Q: The target is an F5/8 type C domain-containing protein from an unclassified Sphingobacterium, possibly just one domain: MVDFLHSRPIGKFEPNPSRYLILDLGISKDISKLYYLPARWLGYNGVVTKYRILTSIDGKNYKKINEGKWEKNTNLKILDSLSVKARYVKFEILESIDEAIISEIGVGN

The starting binder is a nanobody: QVQLQESGGGLVQAGGSLRLSCAASAADFSSYHMGWYRQAPGKERAAAAAAWSNGWTYAADSVKGRFTISRDNAKNTVYLQMNSLKPEDTAVYYCAAVHEDNEDEQYWGQGTQVTVSS

Predicted structure:
């Protein structure tokens, strides 16, 4: 379990070989953080370098809440400035080194 | 502690096939992610294919559709089926293992040479 900014994740995505992941938190929750841990044993293969984050209350209508780039390294990536209440979180992979590979990805508050 | 031994390398003509094997000495092999890396002369070592403990597999874009990784947990062995080989596939191929709970502790074999001639 990844501990970031003295918080535990409130939800983790199920990684898969696709260009986006969706997490259903069950009910709407406050979300202030997202973390992404790249695979650390395949060199830089799979590292996500450009991403977009969208959220939804109903699972149908999504609003972009964040977009950015990450350095090409396998360090833990943390976004700690999110501010949204939502049930569904969509993580879109816009660029990666080869097909994206994710050891862990989740959100917190 | 894991020890890895590759076999099956050699000289092959372009368009041909080879199957690499990697035998692992591990108490709980099924809890390890297994991978194949390669290093061509003058290049960095790069991942070619990987098989997670949960059955998920990966192949690098440069070999996708031509190389297939598989594993036999009963034999503590991982394989790399290499088809439609090209001269640029010439490299030393290394087997690697990481425990699903600790990707920071990596185990490596000594490598097996694959040479693809035109």
């Amino acid at each position: 379990m990844v501990d970031f900014l003295h918080s535990r994740p409130i939800g983790k995505f199920e990684p898969n070989p696709s260009r986006y992941l969706i997490l259903d938190l069950g009910i709407s929750k406050d979300i202030s953080k997202l973390y992404y841990l790249p695979a650390r044993w395949l060199g830089y293969n799979g590292v996500v370098t450009k991403y977009r984050i969208l959220t939804s209350i109903d699972g149908k209508n999504y609003k972009k809440i964040n977009e950015g780039k990450w350095e090409k390294n396998t360090n833990l990536k943390i976004l700690d400035s999110l501010s949204v209440k939502a049930r569904y979180v969509k993580f879109e992979i816009l660029e990666s080194i080869d097909e994206a590979i994710i050891s862990e990805i989740g959100v917190g508050n | 502690q894991v020890q890895l031994q590759e076999s099956g390398g050699g000289l092959v003509q372009a368009g041909g096939s080879l199957r690499l094997s990697c035998a692992a000495s591990a108490a709980d092999f099924s809890s390890y992610h297994m991978g194949w890396y390669r290093q061509a002369p003058g290049k960095e070592r790069a991942a070619a294919a990987a098989a997670w403990s949960n059955g998920w597999t990966y192949a690098a874009d440069s070999v996708k559709g031509r190389f297939t990784i598989s594993r036999d947990n009963a034999k503590n062995t991982v394989y790399l089926q290499m088809n439609s080989l090209k001269p640029e596939d010439t490299a030393v191929y290394y087997c690697a293992a990481v425990h699903e709970d600790n990707e920071d502790e990596q185990y490596w074999g000594q490598g097996t040479q694959v040479t693809v001639s035109s």

How does it sit?

A: All structures and outcomes here are computed, not measured. Numbering is sequential, without an antibody scheme.

The nanobody gathers around a target loop bearing Trp41 and Leu42. Binder His33, Val98, Glu103 and Gln106 meet the tryptophan, Tyr37 and Ala47 the leucine, and Ala50 and Trp52 both. Binder Lys64 and Asp104 form salt bridges with target Glu99 and Arg40, respectively.

Q: In CDR2, Tyr58 hydrogen-bonds to target Asn45 and Asp98 and lies against Ile101. What does Tyr58Arg do?

A: It comes out behind in the prediction, so the starting design remains the parent, the one each variant builds on. No reliable pose emerges. Perhaps flexible arginine cannot replace the ring's flat packing surface.

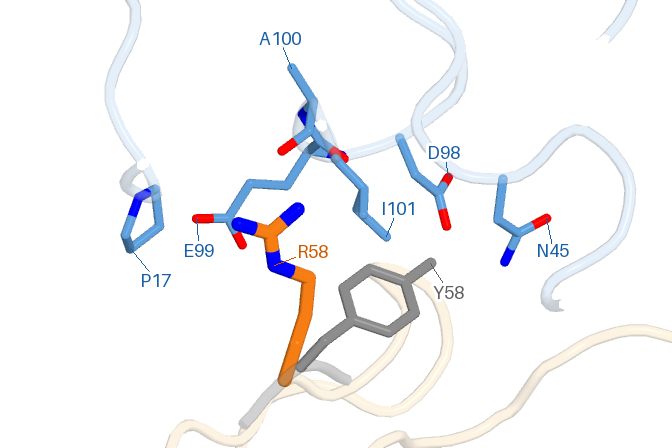
Tyr58Arg laid onto the parent's pose, with the old side chain gray, the new one orange and target residues, including Asn45, Asp98 and Ile101, blue. Dashes in these pictures mark polar contacts in a single prediction; some don't hold up in repeat predictions, and the text doesn't count them.

Q: What about His99Asn, at a CDR3 position with no consistent target contact?

A: This variant is superior by the score and becomes the parent. Asn99 makes no lasting contact either. Binder Trp56 gains packing with target Glu14, while binder Tyr37 and Gln106 lose some. The benefit may be indirect, through loop shape.

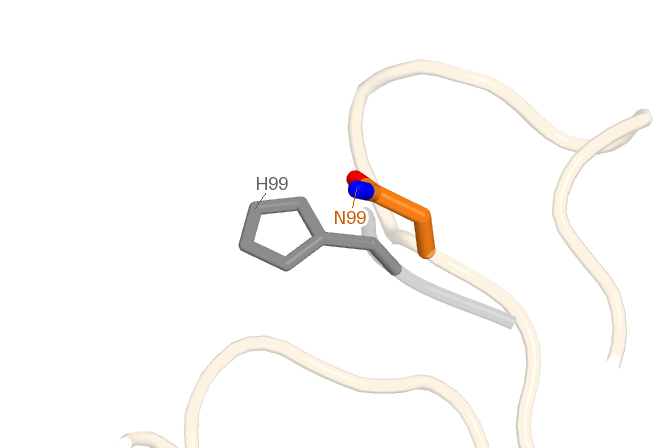
His99Asn, with the old binder laid onto the new pose and no target residue near enough to draw.

Q: Binder Glu103 touches target Trp41 and hydrogen-bonds to target Ser103 and the Arg40 backbone. How does Glu103Leu fare?

A: It is less likely to bind, by the model. Leucine still touches Trp41 but cannot make those hydrogen bonds. The pose shifts, and fresh packing elsewhere apparently fails to compensate.

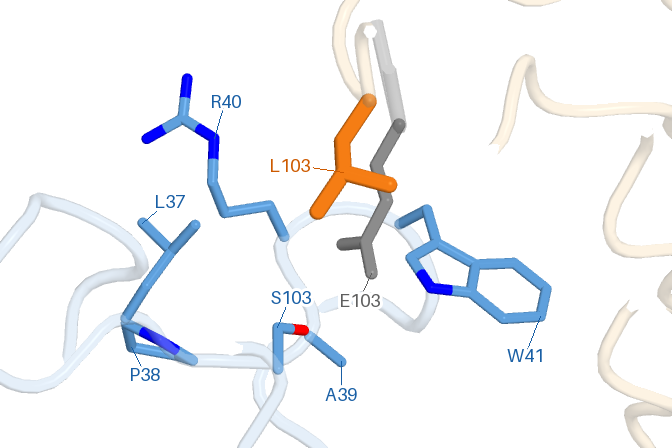
Glu103Leu beside target Arg40, Trp41 and Ser103.

Q: In this parent, CDR3's Gln106 only grazes target Arg40 and Trp41. And Gln106Tyr?

A: By the score, it is inferior. Tyrosine finds no stable contact, and binder Trp56 loses target Glu14. The rigid ring may fit poorly here.

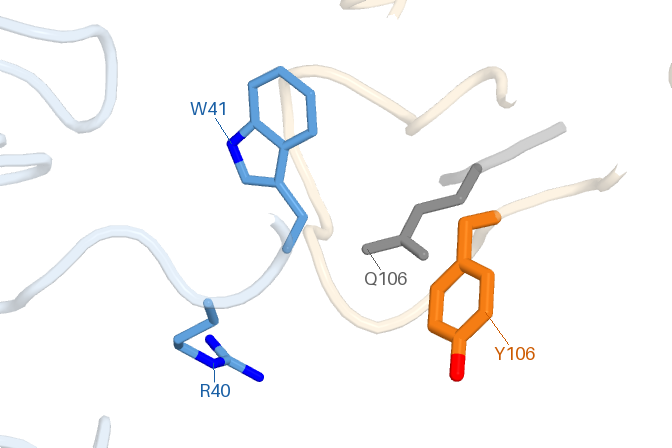
Gln106Tyr with target Arg40 and Trp41.

Q: Gly35 in CDR1 scarcely reaches target Trp41, while binder Tyr58 engages target Asn45, Asp98 and Ile101. What happens with Gly35Ser plus Tyr58His?

A: The pair comes out ahead in the prediction, and both carry forward. In a shifted pose, Ser35 rests against Trp41. His58 keeps the tyrosine's packing and its hydrogen bond to Asn45, though not the one to Asp98. Binder Tyr37 gains packing with target Leu42 and a bond to the Gly43 backbone, and binder Ala47's backbone bonds to Asn45. A snugger fit around the loop may explain the gain, but neither substitution can be credited alone.

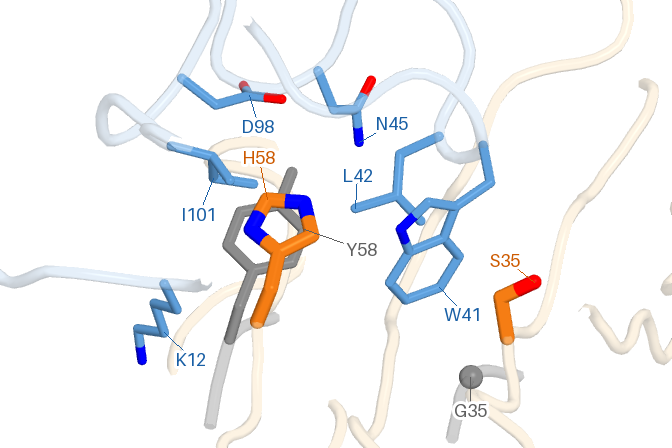
Gly35Ser and Tyr58His with target Trp41, Leu42, Asn45, Asp98 and Ile101.

Q: Asn102 in CDR3 has no regular partner on the target. What of Asn102Asp?

A: By the model, this variant is more likely to bind, making it the new parent. Asp102 adds negative charge but also lacks a partner, so contacts do not explain the result.

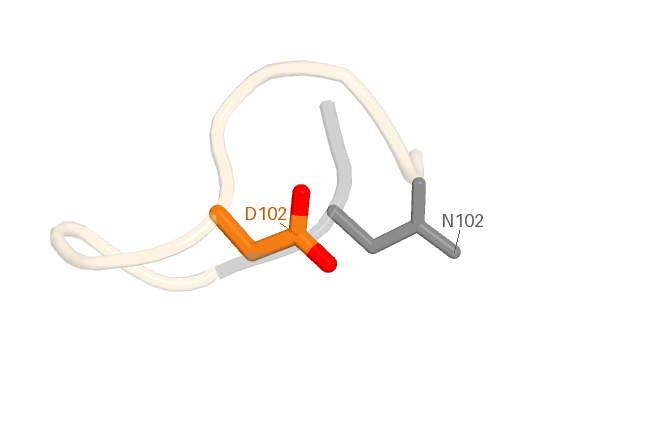
Asn102Asp, with no target residue close enough to show.

Q: Binder His58 bonds to target Asn45 and sits against it, Asp98 and Ile101. How does His58Val compare?

A: It falls far behind in the prediction. Valine touches only target Pro15, and binder Ala47 loses its bond to Asn45. A short, nonpolar branch probably cannot span the site as a ring does.

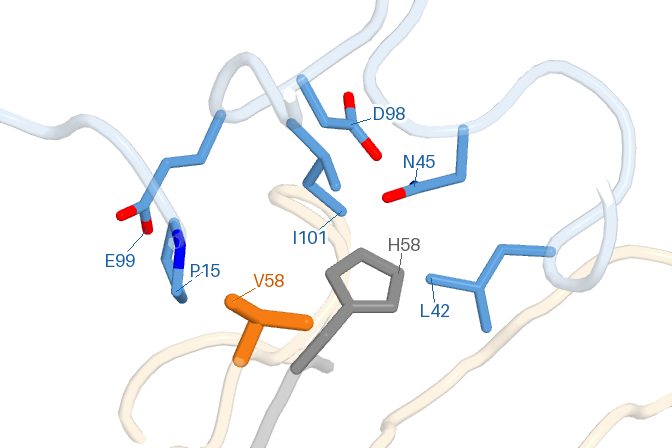
His58Val among target Pro15, Asn45, Asp98 and Ile101.

Q: His33 in CDR1 leans on target Trp41. What follows from His33Leu?

A: The variant is inferior by the score. Leucine hardly meets Trp41, and binder Ser35, Ala50 and Trp52 lose their packing with it too. The flat histidine may hold the tryptophan in place for its neighbours.

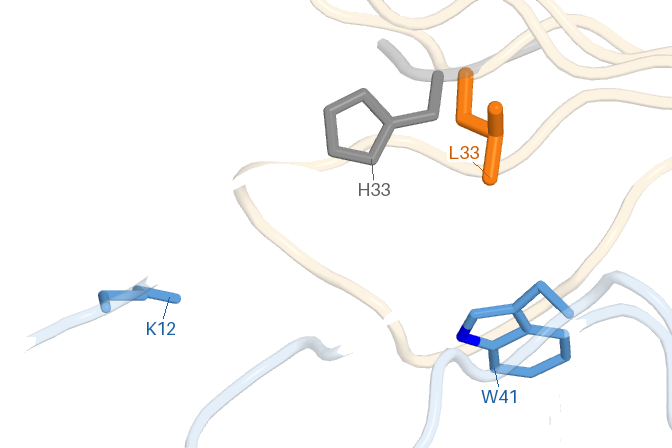
His33Leu near target Lys12 and Trp41.

Q: And Ala50Thr, where the CDR2 alanine touches target Trp41 and Leu42?

A: Binding is far less likely, by the model, which cannot place the variant with confidence. Threonine's extra bulk and hydroxyl plausibly disturb a tight hydrophobic spot.

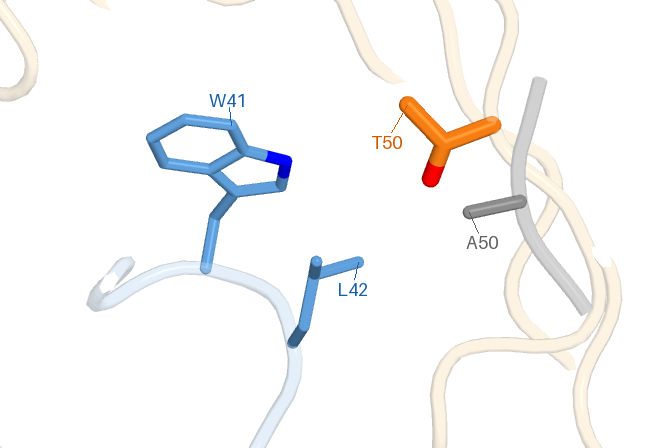
Ala50Thr with target Trp41 and Leu42.

Q: Binder Ser35 contacts target Trp41. What does Ser35Pro give?

A: It comes out behind in the prediction. Proline retains that contact, but binder Tyr37 loses its bonds to the backbone of target Leu42 and Gly43, and binder Ala50 parts from Leu42. Lacking a backbone amide hydrogen, proline may distort its strand.

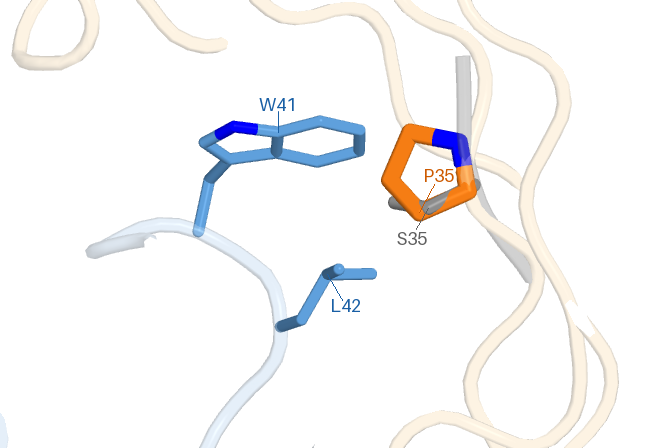
Ser35Pro beside target Trp41 and Leu42.

Q: Trp56 in CDR2 lies along target Gly11 through Glu14. What about Trp56Lys?

A: By the score, it is inferior to the parent. Lysine forms a salt bridge with Glu14 but leaves the rest of that stretch, suggesting that broad coverage matters more than the charge pair.

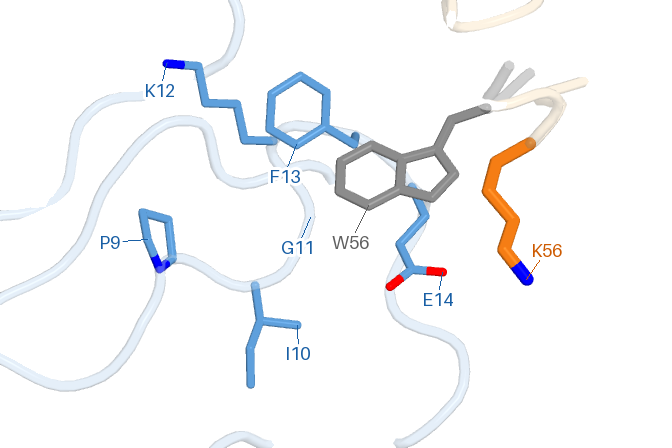
Trp56Lys alongside target Pro9 through Glu14.

Q: Binder Ser35 meets target Trp41, whereas CDR2's Asn54 has no persistent contact. How do Ser35Arg and Asn54Asp do together?

A: They come out far behind in the prediction, with no dependable pose. A long, charged arginine could crowd Trp41, though its effect cannot be separated from the aspartate's.

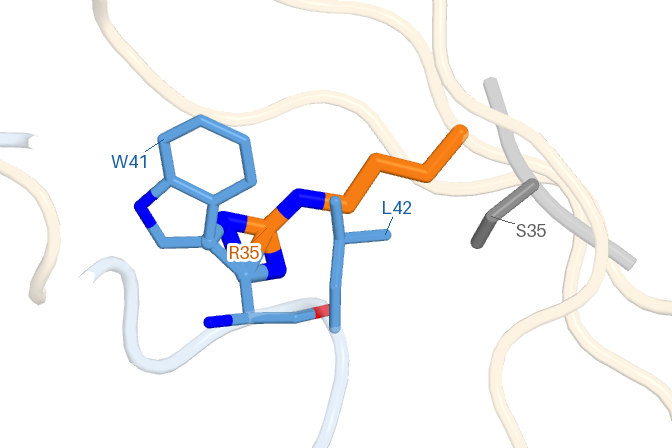
Ser35Arg near target Trp41 and Leu42.

Q: Binder Trp56 covers target Gly11 through Glu14, and binder His58 meets target Asn45, Asp98 and Ile101. What of Trp56Phe with His58Tyr?

A: This variant is less likely to bind, by the model. Phe56 moves to target Arg8 and Pro9, while Tyr58 keeps the histidine's contacts and adds a bond to Asp98. Losing the larger ring's coverage may be the cost, but neither substitution is isolated.

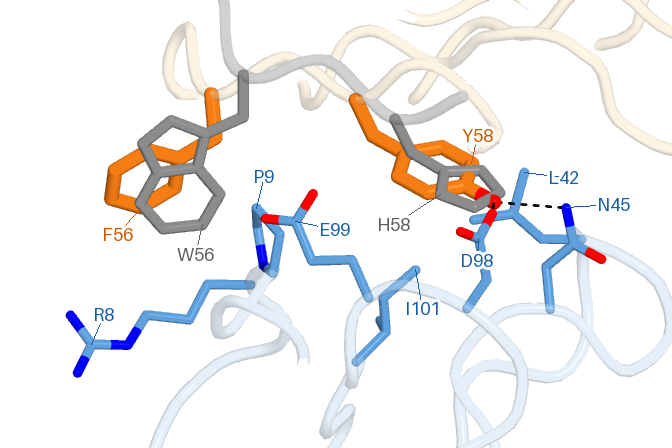
Trp56Phe and His58Tyr with target Arg8, Pro9, Asn45, Asp98 and Ile101.

Q: Suppose that same histidine, against target Asn45, Asp98 and Ile101, undergoes His58Thr?

A: The result is far inferior by the score. Threonine holds no consistent contact, and binder Ala47 loses its bond to Asn45. Polarity seems insufficient without a ring's reach and shape.

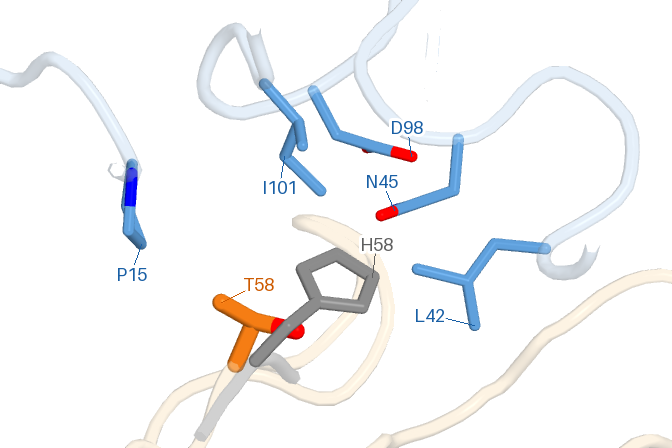
His58Thr among target Pro15, Asn45, Asp98 and Ile101.

Q: Binder His33 rests on target Trp41, and binder Gln106 now hydrogen-bonds to that residue's backbone. What happens with His33Pro plus Gln106Leu?

A: By the model, the variant is much less likely to bind, and its placement is uncertain. Proline could bend CDR1, and leucine's side chain cannot hydrogen-bond, so either or both may be responsible.

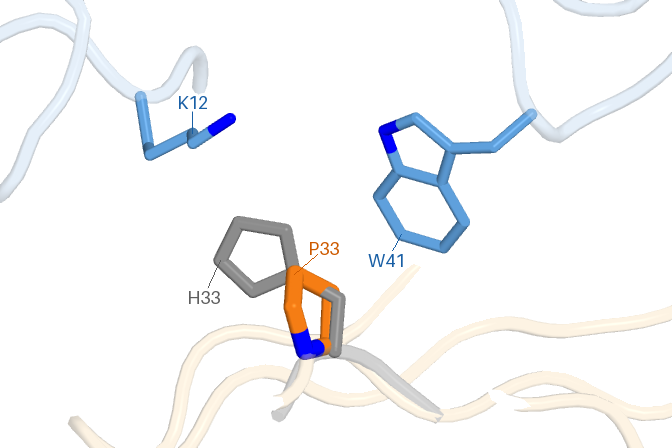
His33Pro laid onto the parent's pose, with target Lys12 and Trp41.

Q: With binder Ser35 on target Trp41 and binder His58 on target Asn45, Asp98 and Ile101, what does reverting both through Ser35Gly and His58Tyr do?

A: That puts the variant far behind in the prediction. Tyr58 regains its Asp98 bond, but Gly35 only brushes Trp41, and binder Tyr37 loses its hold on target Leu42 and Gly43. This supports the idea that serine and histidine, as a pair, seat the loop better.

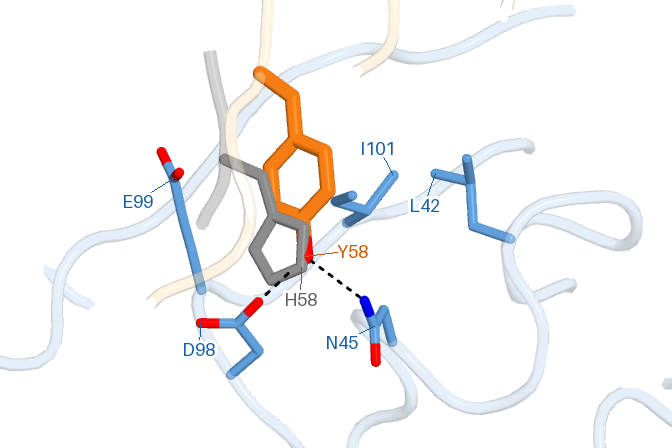
His58Tyr with target Asn45, Asp98 and Ile101.

Q: Which design is best overall?

A: The one carrying Gly35Ser, Tyr58His, His99Asn and Asn102Asp comes out far ahead of the start in the prediction, with a confidently modelled interface: QVQLQESGGGLVQAGGSLRLSCAASAADFSSYHMSWYRQAPGKERAAAAAAWSNGWTHAADSVKGRFTISRDNAKNTVYLQMNSLKPEDTAVYYCAAVNEDDEDEQYWGQGTQVTVSS

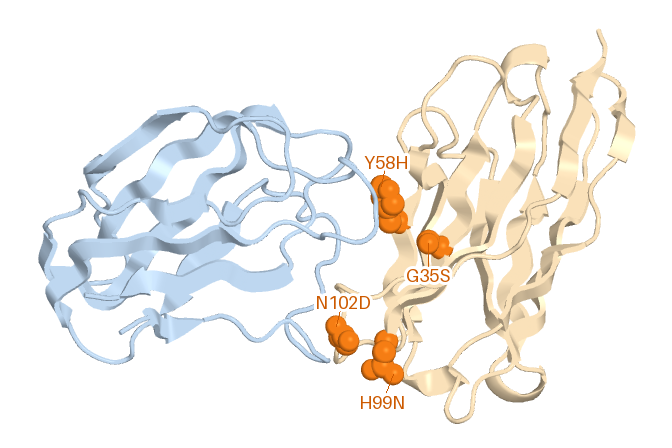
The final complex, with the target pale blue, the binder pale orange and side chains that differ from the start as orange spheres.

Q: What does this target want from a binder?

A: The predictions favor a close fit around target Trp41 and Leu42. On the binder, that means a flat histidine at 33, small serine and alanine at 35 and 50, aromatic Trp52, and Tyr37 bonding to the loop's backbone. They also favor a hydrogen-bonding ring at 58, best as histidine alongside Ser35, a broad tryptophan at 56, and polar Glu103 and Gln106. The salt bridges from binder Lys64 and Asp104 persist, though untested, and Asn99 and Asp102 are preferred without steady contact.

They argue against extra bulk at 50, proline at 35, short branched residues or arginine at 58, and trading broad aromatic packing for a salt bridge.